Side-chain replacements in a minibinder against stringent starvation protein B

Target, stringent starvation protein B from Pseudomonadota: MNEHLPDSLIPYDEIVQEALRAVVGRVLGSVAAANGTLPGEHHFYITFKTQAPGVDIPRRLIERFPDEMTIVLQNRFWDLCVDDARFSVGLSFNQVPAKLNIPYSAITGFHDPAVNFELRFQAQEGPDEPEPHDAAENDQPPRDGSNVVPVDFKRKR

Starting binder: SEIEIIKKIIEQVIKQLRKLMKALRNAGGDPEDREILEIMIEAMIEVLIILIRRLEELERQEEENQ

Predicted structure:
Amino acid sequence: MNEHLPDSLIPYDEIVQEALRAVVGRVLGSVAAANGTLPGEHHFYITFKTQAPGVDIPRRLIERFPDEMTIVLQNRFWDLCVDDARFSVGLSFNQVPAKLNIPYSAITGFHDPAVNFELRFQAQEGPDEPEPHDAAENDQPPRDGSNVVPVDFKRKR
Amino acid sequence: SEIEIIKKIIEQVIKQLRKLMKALRNAGGDPEDREILEIMIEAMIEVLIILIRRLEELERQEEENQ
Repeated sequence: MNEHLPDSLIPYDEIVQEALRAVVGRVLGSVAAANGTLPGEHHFYITFKTQAPGVDIPRRLIERFPDEMTIVLQNRFWDLCVDDARFSVGLSFNQVPAKLNIPYSAITGFHDPAVNFELRFQAQEGPDEPEPHDAAENDQPPRDGSNVVPVDFKRKR
Repeated sequence: SEIEIIKKIIEQVIKQLRKLMKALRNAGGDPEDREILEIMIEAMIEVLIILIRRLEELERQEEENQ
């Protein structure tokens, strides 16, 4: 490990992604400092890997969004708390409140349409999904998230 | 190569900075709108500095291997 980790061999996209993730933390921190008030037309779309290490969200959301989830911070969120590694926020999904705790390393996208500001990342992975192995589950194919096709909002061209 | 990839990322960061600076010029006198734009710009400048330092280090190491 030691000899192949000099600066010239550290994946620079990982270092760059950490720096870009810090931008998200700085922006969210300014909103939290303003008691969760977004000025003007700003609203944030934040996409994250729901099963990435350190994500703490209600299980029903993981079951509904087993791969990625996009949240919108606009008017109906509360208790935004931000530190140097993660943020937490309260939101409602189908009229059910949820508390989300999301490390920046899980974030794959950040978008503010008001200023056409967009950052995209690769989520940092811990140990991935275990092998689908249970023999009793031979009746059903392994799930890789393809059965739940999110109707994601994509940028209009 | 690693150098080419980091150069492309630098170009993307510069494009984002230009968008933010244009938005700041168009924001007028709303101080809260200006504040969030300034935070985005400052943070992206810090990213740009990190990228440039990494590029210079990689280029120096490549020259030393000559």

All structures and binding effects described here come from computation, not measurement.

1. Assuming the binder acquires I5L + E42F + R54K, the complex is predicted to be less stable. Originally, I5 in helix 1 rests against target Y12, while in helix 2, E42 grazes target R26 and R54 grazes target I10 and I15. The mutant cannot be placed reliably on the target, so no single replacement can be blamed.

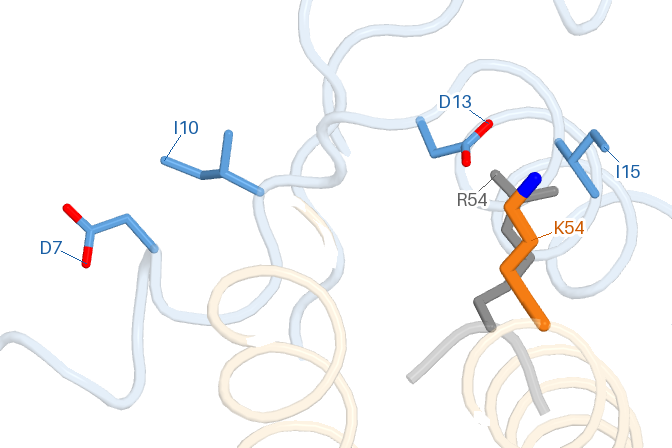
R54K near target D7, I10, D13 and I15, with the old side chain gray, the new one orange and target residues blue. Only one of the repeated predictions is pictured each time, with dashes for its possible hydrogen bonds; the discussion ignores those that don't recur across predictions.

2. The E2R mutant is predicted to bind on par with the working design, still the starting sequence. E2 lies against target Y12 and makes a backbone hydrogen bond with it, whereas arginine finds no lasting partner. That contact near the binder's tip appears dispensable.

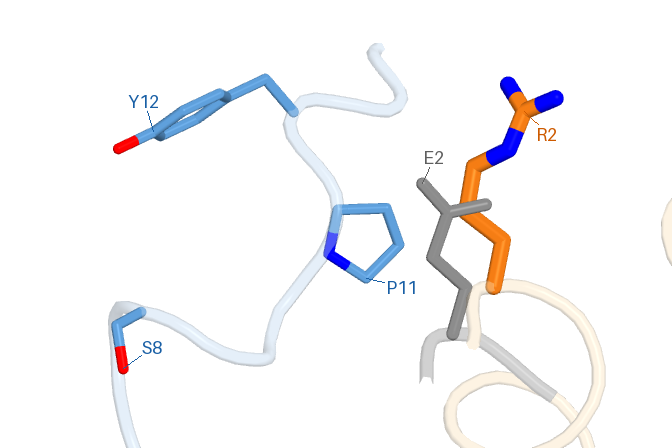
E2R with target S8, P11 and Y12.

3. Q16R + L20Y raises the possibility of a large affinity loss in the prediction. In helix 1, Q16 hydrogen-bonds to the backbone of target E118, and L20 leans on target F117. The mutant has no dependable placement; perhaps the larger side chains fit poorly against this strand.

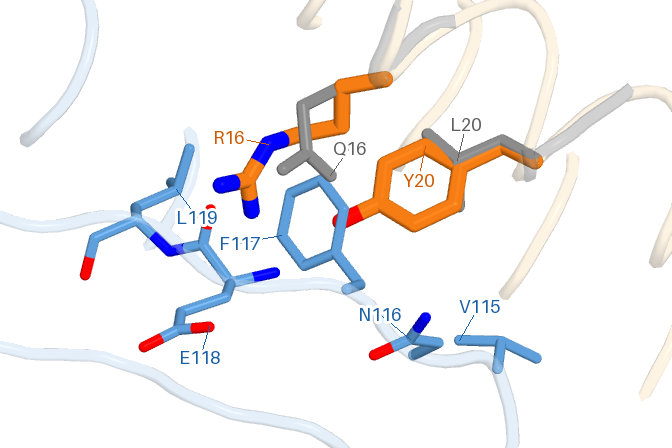
Q16R + L20Y, overlaid on the earlier pose, beside target F117 and E118.

4. For I36L, the forecast is better binding. In helix 2, isoleucine touches target P39, H42 and F44, while leucine keeps only P39 and H42. Elsewhere, binder R54 gains target Y12, I5 loses it, and binder M40 loses target D112. These contacts do not explain the gain, though leucine's greater preference for helices may help. This mutant becomes the working design.

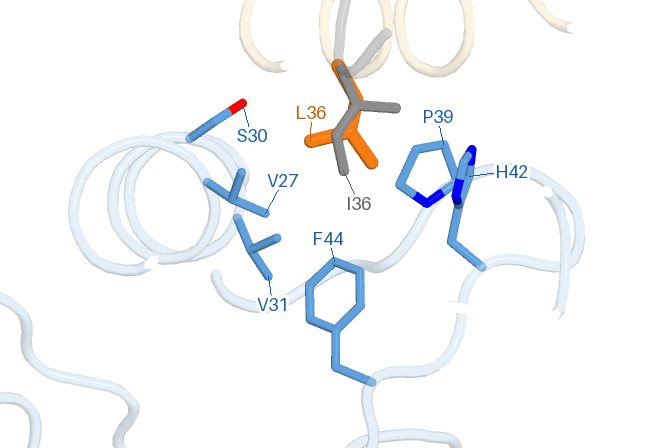
I36L among target P39, H42 and F44.

5. When L37F is applied, binding is expected to weaken sharply. Leucine touches target H42, and phenylalanine adds V115, but binder Q16, K19 and R54 lose their packing with target E118, N116 and Y12, respectively. The ring may be too bulky here, shifting the binder at the expense of more distant contacts.

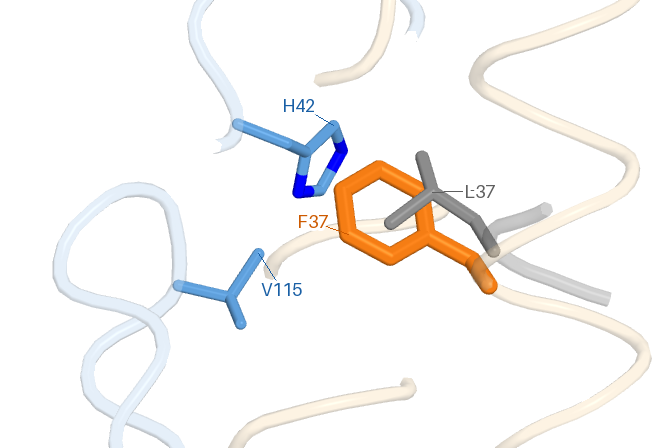
L37F beside target H42 and V115.

6. With I50P, the binder's modelled hold is about unchanged. I50 only brushes target I15 and A19, and proline has no persistent contact; binder I39 also loses target R26. The position seems to contribute little, although proline usually disrupts a helix, so this tolerance deserves caution.

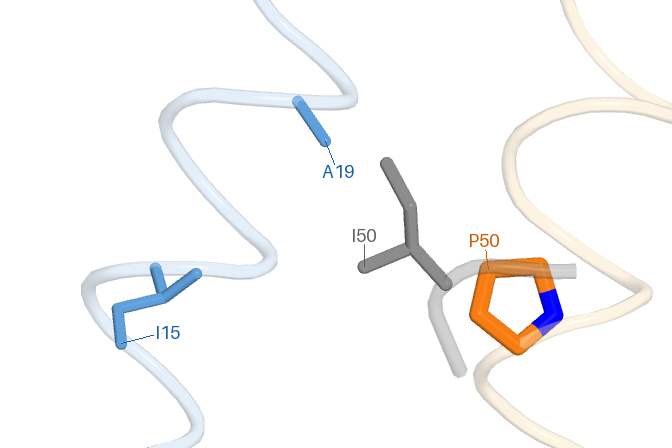
I50P near target I15 and A19.

7. Given L20E + E42P, the complex is predicted to be far less stable, and its arrangement becomes uncertain. Glutamate puts a charge where L20 covered the ring of target F117. Proline removes a light contact with target R26 and a backbone hydrogen-bond donor in helix 2. Either could be responsible.

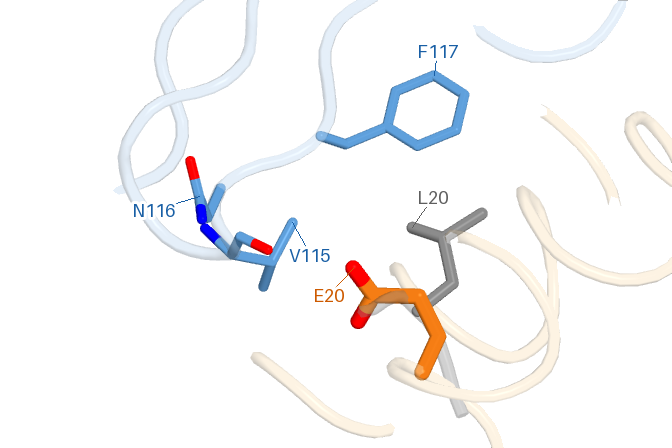
L20E near target V115, N116 and F117.

8. The I39T + A43T + I50L mutant is computed to bind far more weakly than the working design. Binder I39 rested on target R26, whereas T39 only skims R26 and S30. T43 adds R26 to alanine's contact with target V23, and L50 moves from the edge of target I15 and A19 onto V16. The threonines may crowd the interface or weaken helix 2, but neither is tested alone.

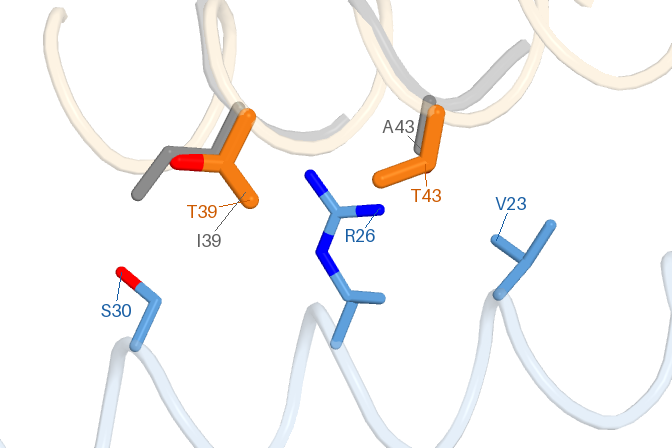
A43T and I39T facing target V23, R26 and S30.

9. M40Q carries a warning of a large predicted affinity loss. Methionine, in helix 2, lies against target F117, and with glutamine no trustworthy complex emerges. The side chains are similar in size, so the likely problem is a polar amide in a spot that favors a hydrophobic group.

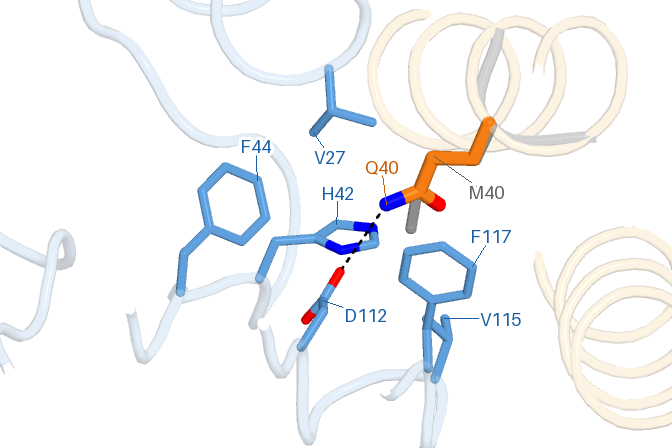
M40Q amid target V27, F44, D112 and F117.

10. In short, E32R likely leaves predicted binding as it is. Both side chains touch target P39, and arginine also reaches T37. Tolerance of a charge reversal suggests that charge matters little at this end of helix 2.

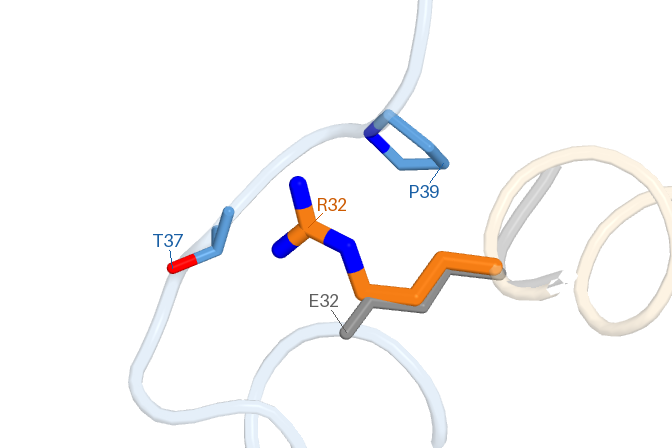
E32R beside target T37 and P39.

11. Applying K19R + L36Q + L51M should, by the prediction, weaken binding greatly. Beforehand, K19 hydrogen-bonds to the backbone of target N116, L36 covers target P39 and H42, and L51 meets target V16. The mutant's position is unresolved. L36Q, which makes a hydrophobic contact polar, is a plausible but unproven cause.

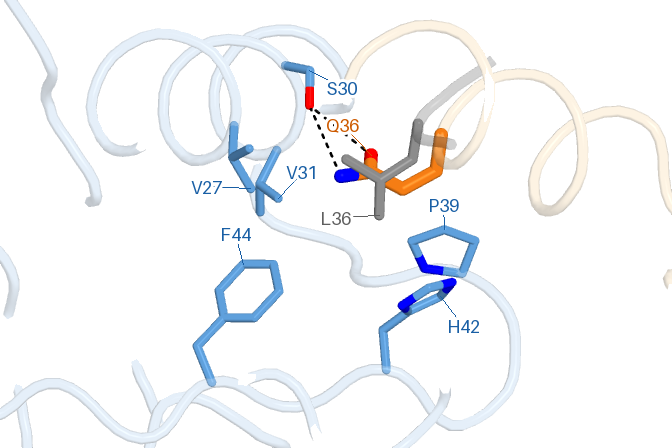
L36Q near target P39, H42 and F44.

12. With D33E + R54F, the predicted hold tightens. The longer E33 keeps the hydrogen bond to target H42 and now also nestles against P39 and H42. F54 retains arginine's contacts with target Y12 and V16 and adds I15, a hydrophobic patch that should suit an aromatic ring. Binder I39 loses target R26. Either replacement may supply the gain, and both enter the working design.

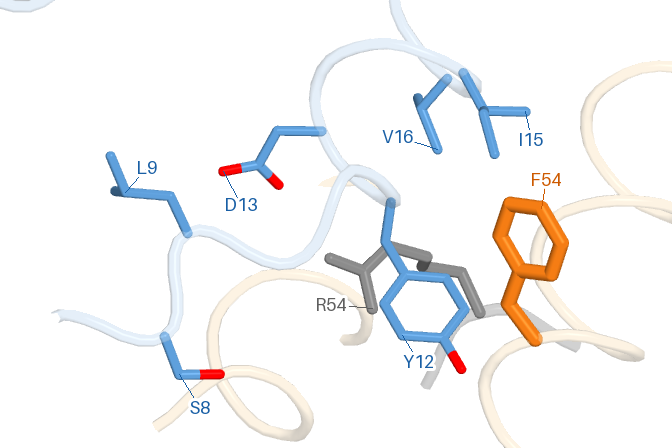
R54F beside target Y12, I15 and V16.

13. If the binder takes on I49A, the complex is expected to stay about as stable. Neither side chain engages the target consistently, which probably explains the indifference. Elsewhere, binder I39 regains target R26 and binder L37 loses target H42.

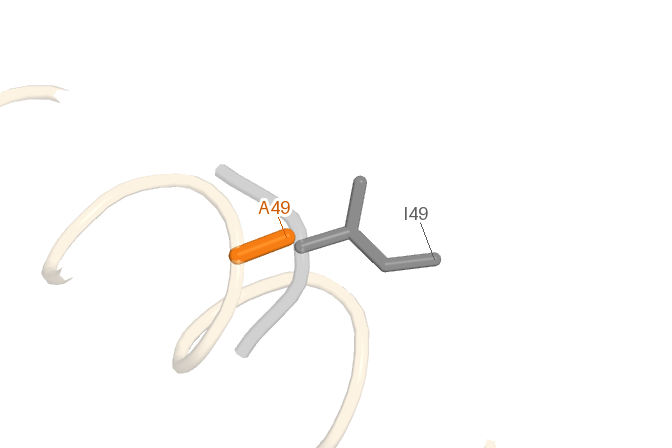
I49A, with no target residue near enough to show.

14. The E2D + E32D + V47M mutant has weaker predicted binding than the working design. D2 touches target L9 where E2 grazed S8 and Y12, and D32 keeps target P39. M47 retains target A19 but trades L20 for V23, while binder F54 loses target V16. The longer methionine may disturb the fit between helices, though the aspartates could also contribute.

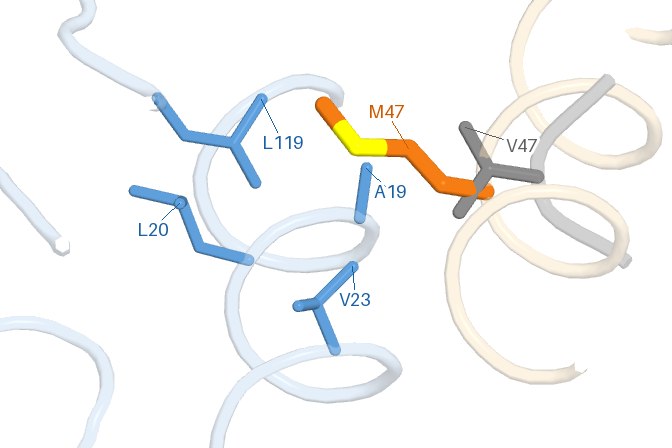
V47M facing target A19, L20 and V23.

15. I5R + A23G + Q61E points to a possible gain in computed affinity. I5 scarcely reached target D13, whereas R5 forms a salt bridge with it. G23 keeps only a trace of alanine's contact with target V115, and E61 brushes target S8 as well as the Y12 that glutamine grazed. The charge pair is the most obvious explanation, but it is not isolated. All three join the working design.

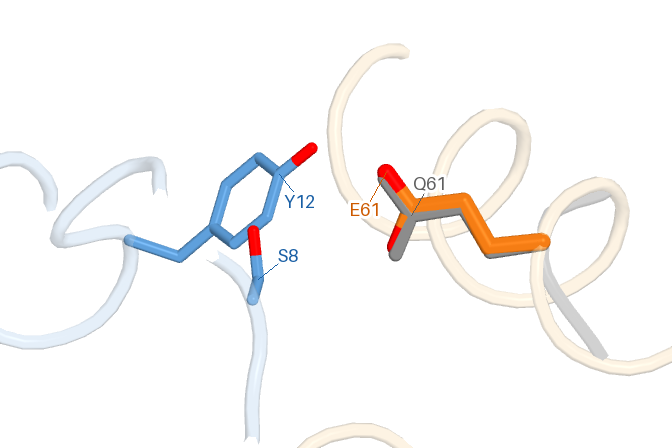
Q61E near target S8 and Y12, with the old binder overlaid on the new pose.

16. For E32G + L51A, the outlook is much worse predicted binding. E32 touched target P39 and L51 touched target V16, but the mutant has no credible docking position. Alanine probably leaves a hydrophobic gap, and glycine may loosen the start of helix 2.

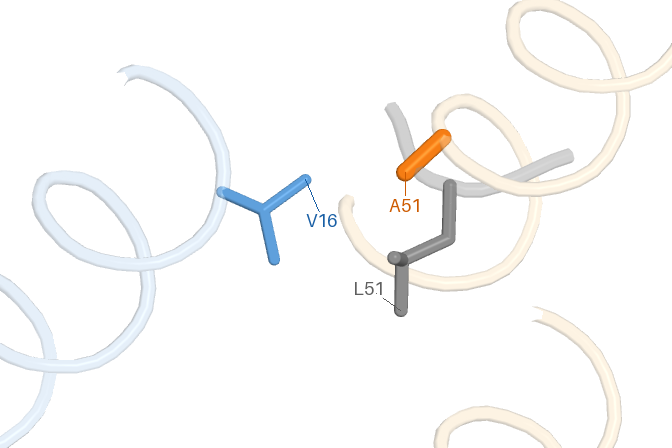
L51A, overlaid on the earlier pose, near target V16.

17. Once E32I + I39E + M44F is introduced, binding is expected to weaken greatly. I32 still meets target P39, and E39 keeps target S30 while adding a salt bridge to R26. F44 touches the same target residues as methionine: V23, F117 and L119. Only binder L37's contact with target V115 disappears, so the contacts hardly explain the drop. A rigid ring may fit worse than flexible methionine.

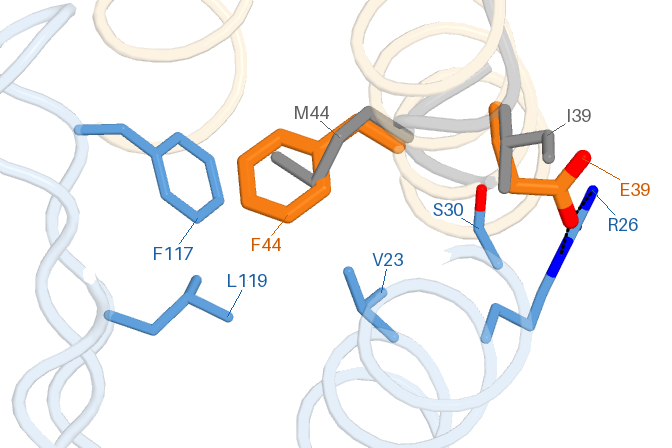
M44F and I39E with target V23, R26, S30, F117 and L119.

18. With K19R + E63A, the modelled hold stays much the same. Arginine reproduces lysine's contact with target N116, including the hydrogen bond to its backbone, and position 63 has no regular partner either way. This suggests that L36Q or L51M, rather than K19R, caused the loss in mutant 11.

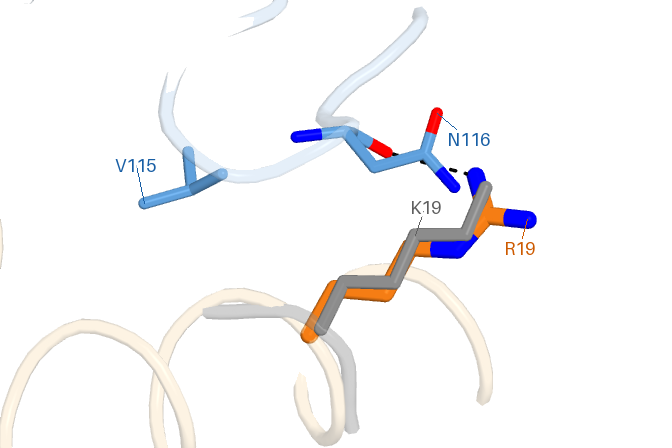
K19R beside target V115 and N116.

19. Assuming the binder acquires Q16N, predicted stability stays about the same. The shorter amide no longer lies against target E118, but still hydrogen-bonds to its backbone and touches F117. Those retained contacts appear sufficient, and the working design keeps Q16.

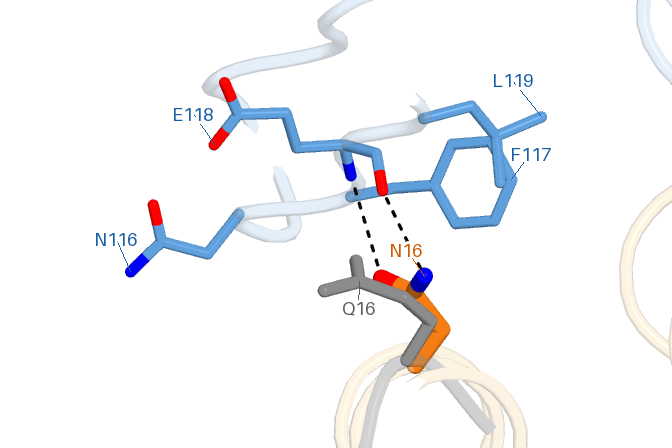
Q16N beside target F117 and E118.

The best design is mutant 15, which carries I5R + A23G + D33E + I36L + R54F + Q61E. It is predicted to bind far better than the start, with a confidently modelled interface.

Final binder: SEIERIKKIIEQVIKQLRKLMKGLRNAGGDPEERELLEIMIEAMIEVLIILIRFLEELEREEEENQ

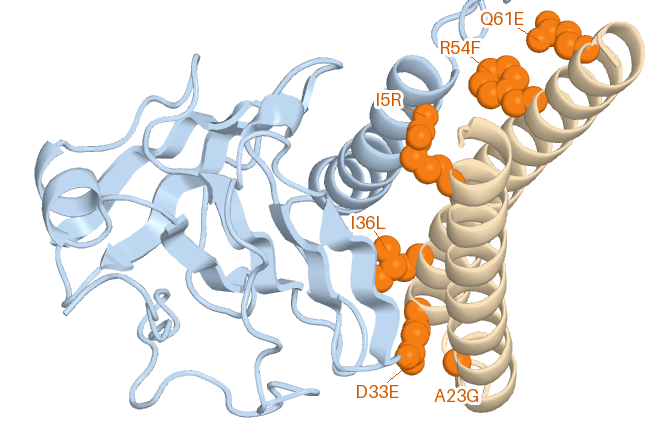
The final complex, with the target pale blue, the binder pale orange and side chains that differ from the start as orange spheres.

The predictions favor a hydrophobic face along helix 2. Binder M40 and M44 meet target F117 and nearby V23, V27 and L119, with L20 joining from helix 1. Binder A43, V47, L51 and F54 follow the target helix from V23 back to Y12, while L36 and L37 cover target P39, H42 and V115. Single replacements support leucine at 36 and 37 and methionine at 40; the case for the other residues rests on contacts and combined changes.

Around that face, the favored design has polar partners: R5 for target D13, an amide at 16 and a long basic side chain at 19 for the backbone of target E118 and N116, E33 for target H42, and E42 and E46 for target R26. Binder positions 2, 32, 49, 50 and 63 each tolerate at least one substantial change.

The predictions argue most directly against a polar amide at 40 and an aromatic ring at 37. Less certainly, they disfavor polar residues at 20 and 36, larger ones at 43, 44 and 47, and a small one at 51. An added contact or salt bridge does not by itself ensure better predicted binding.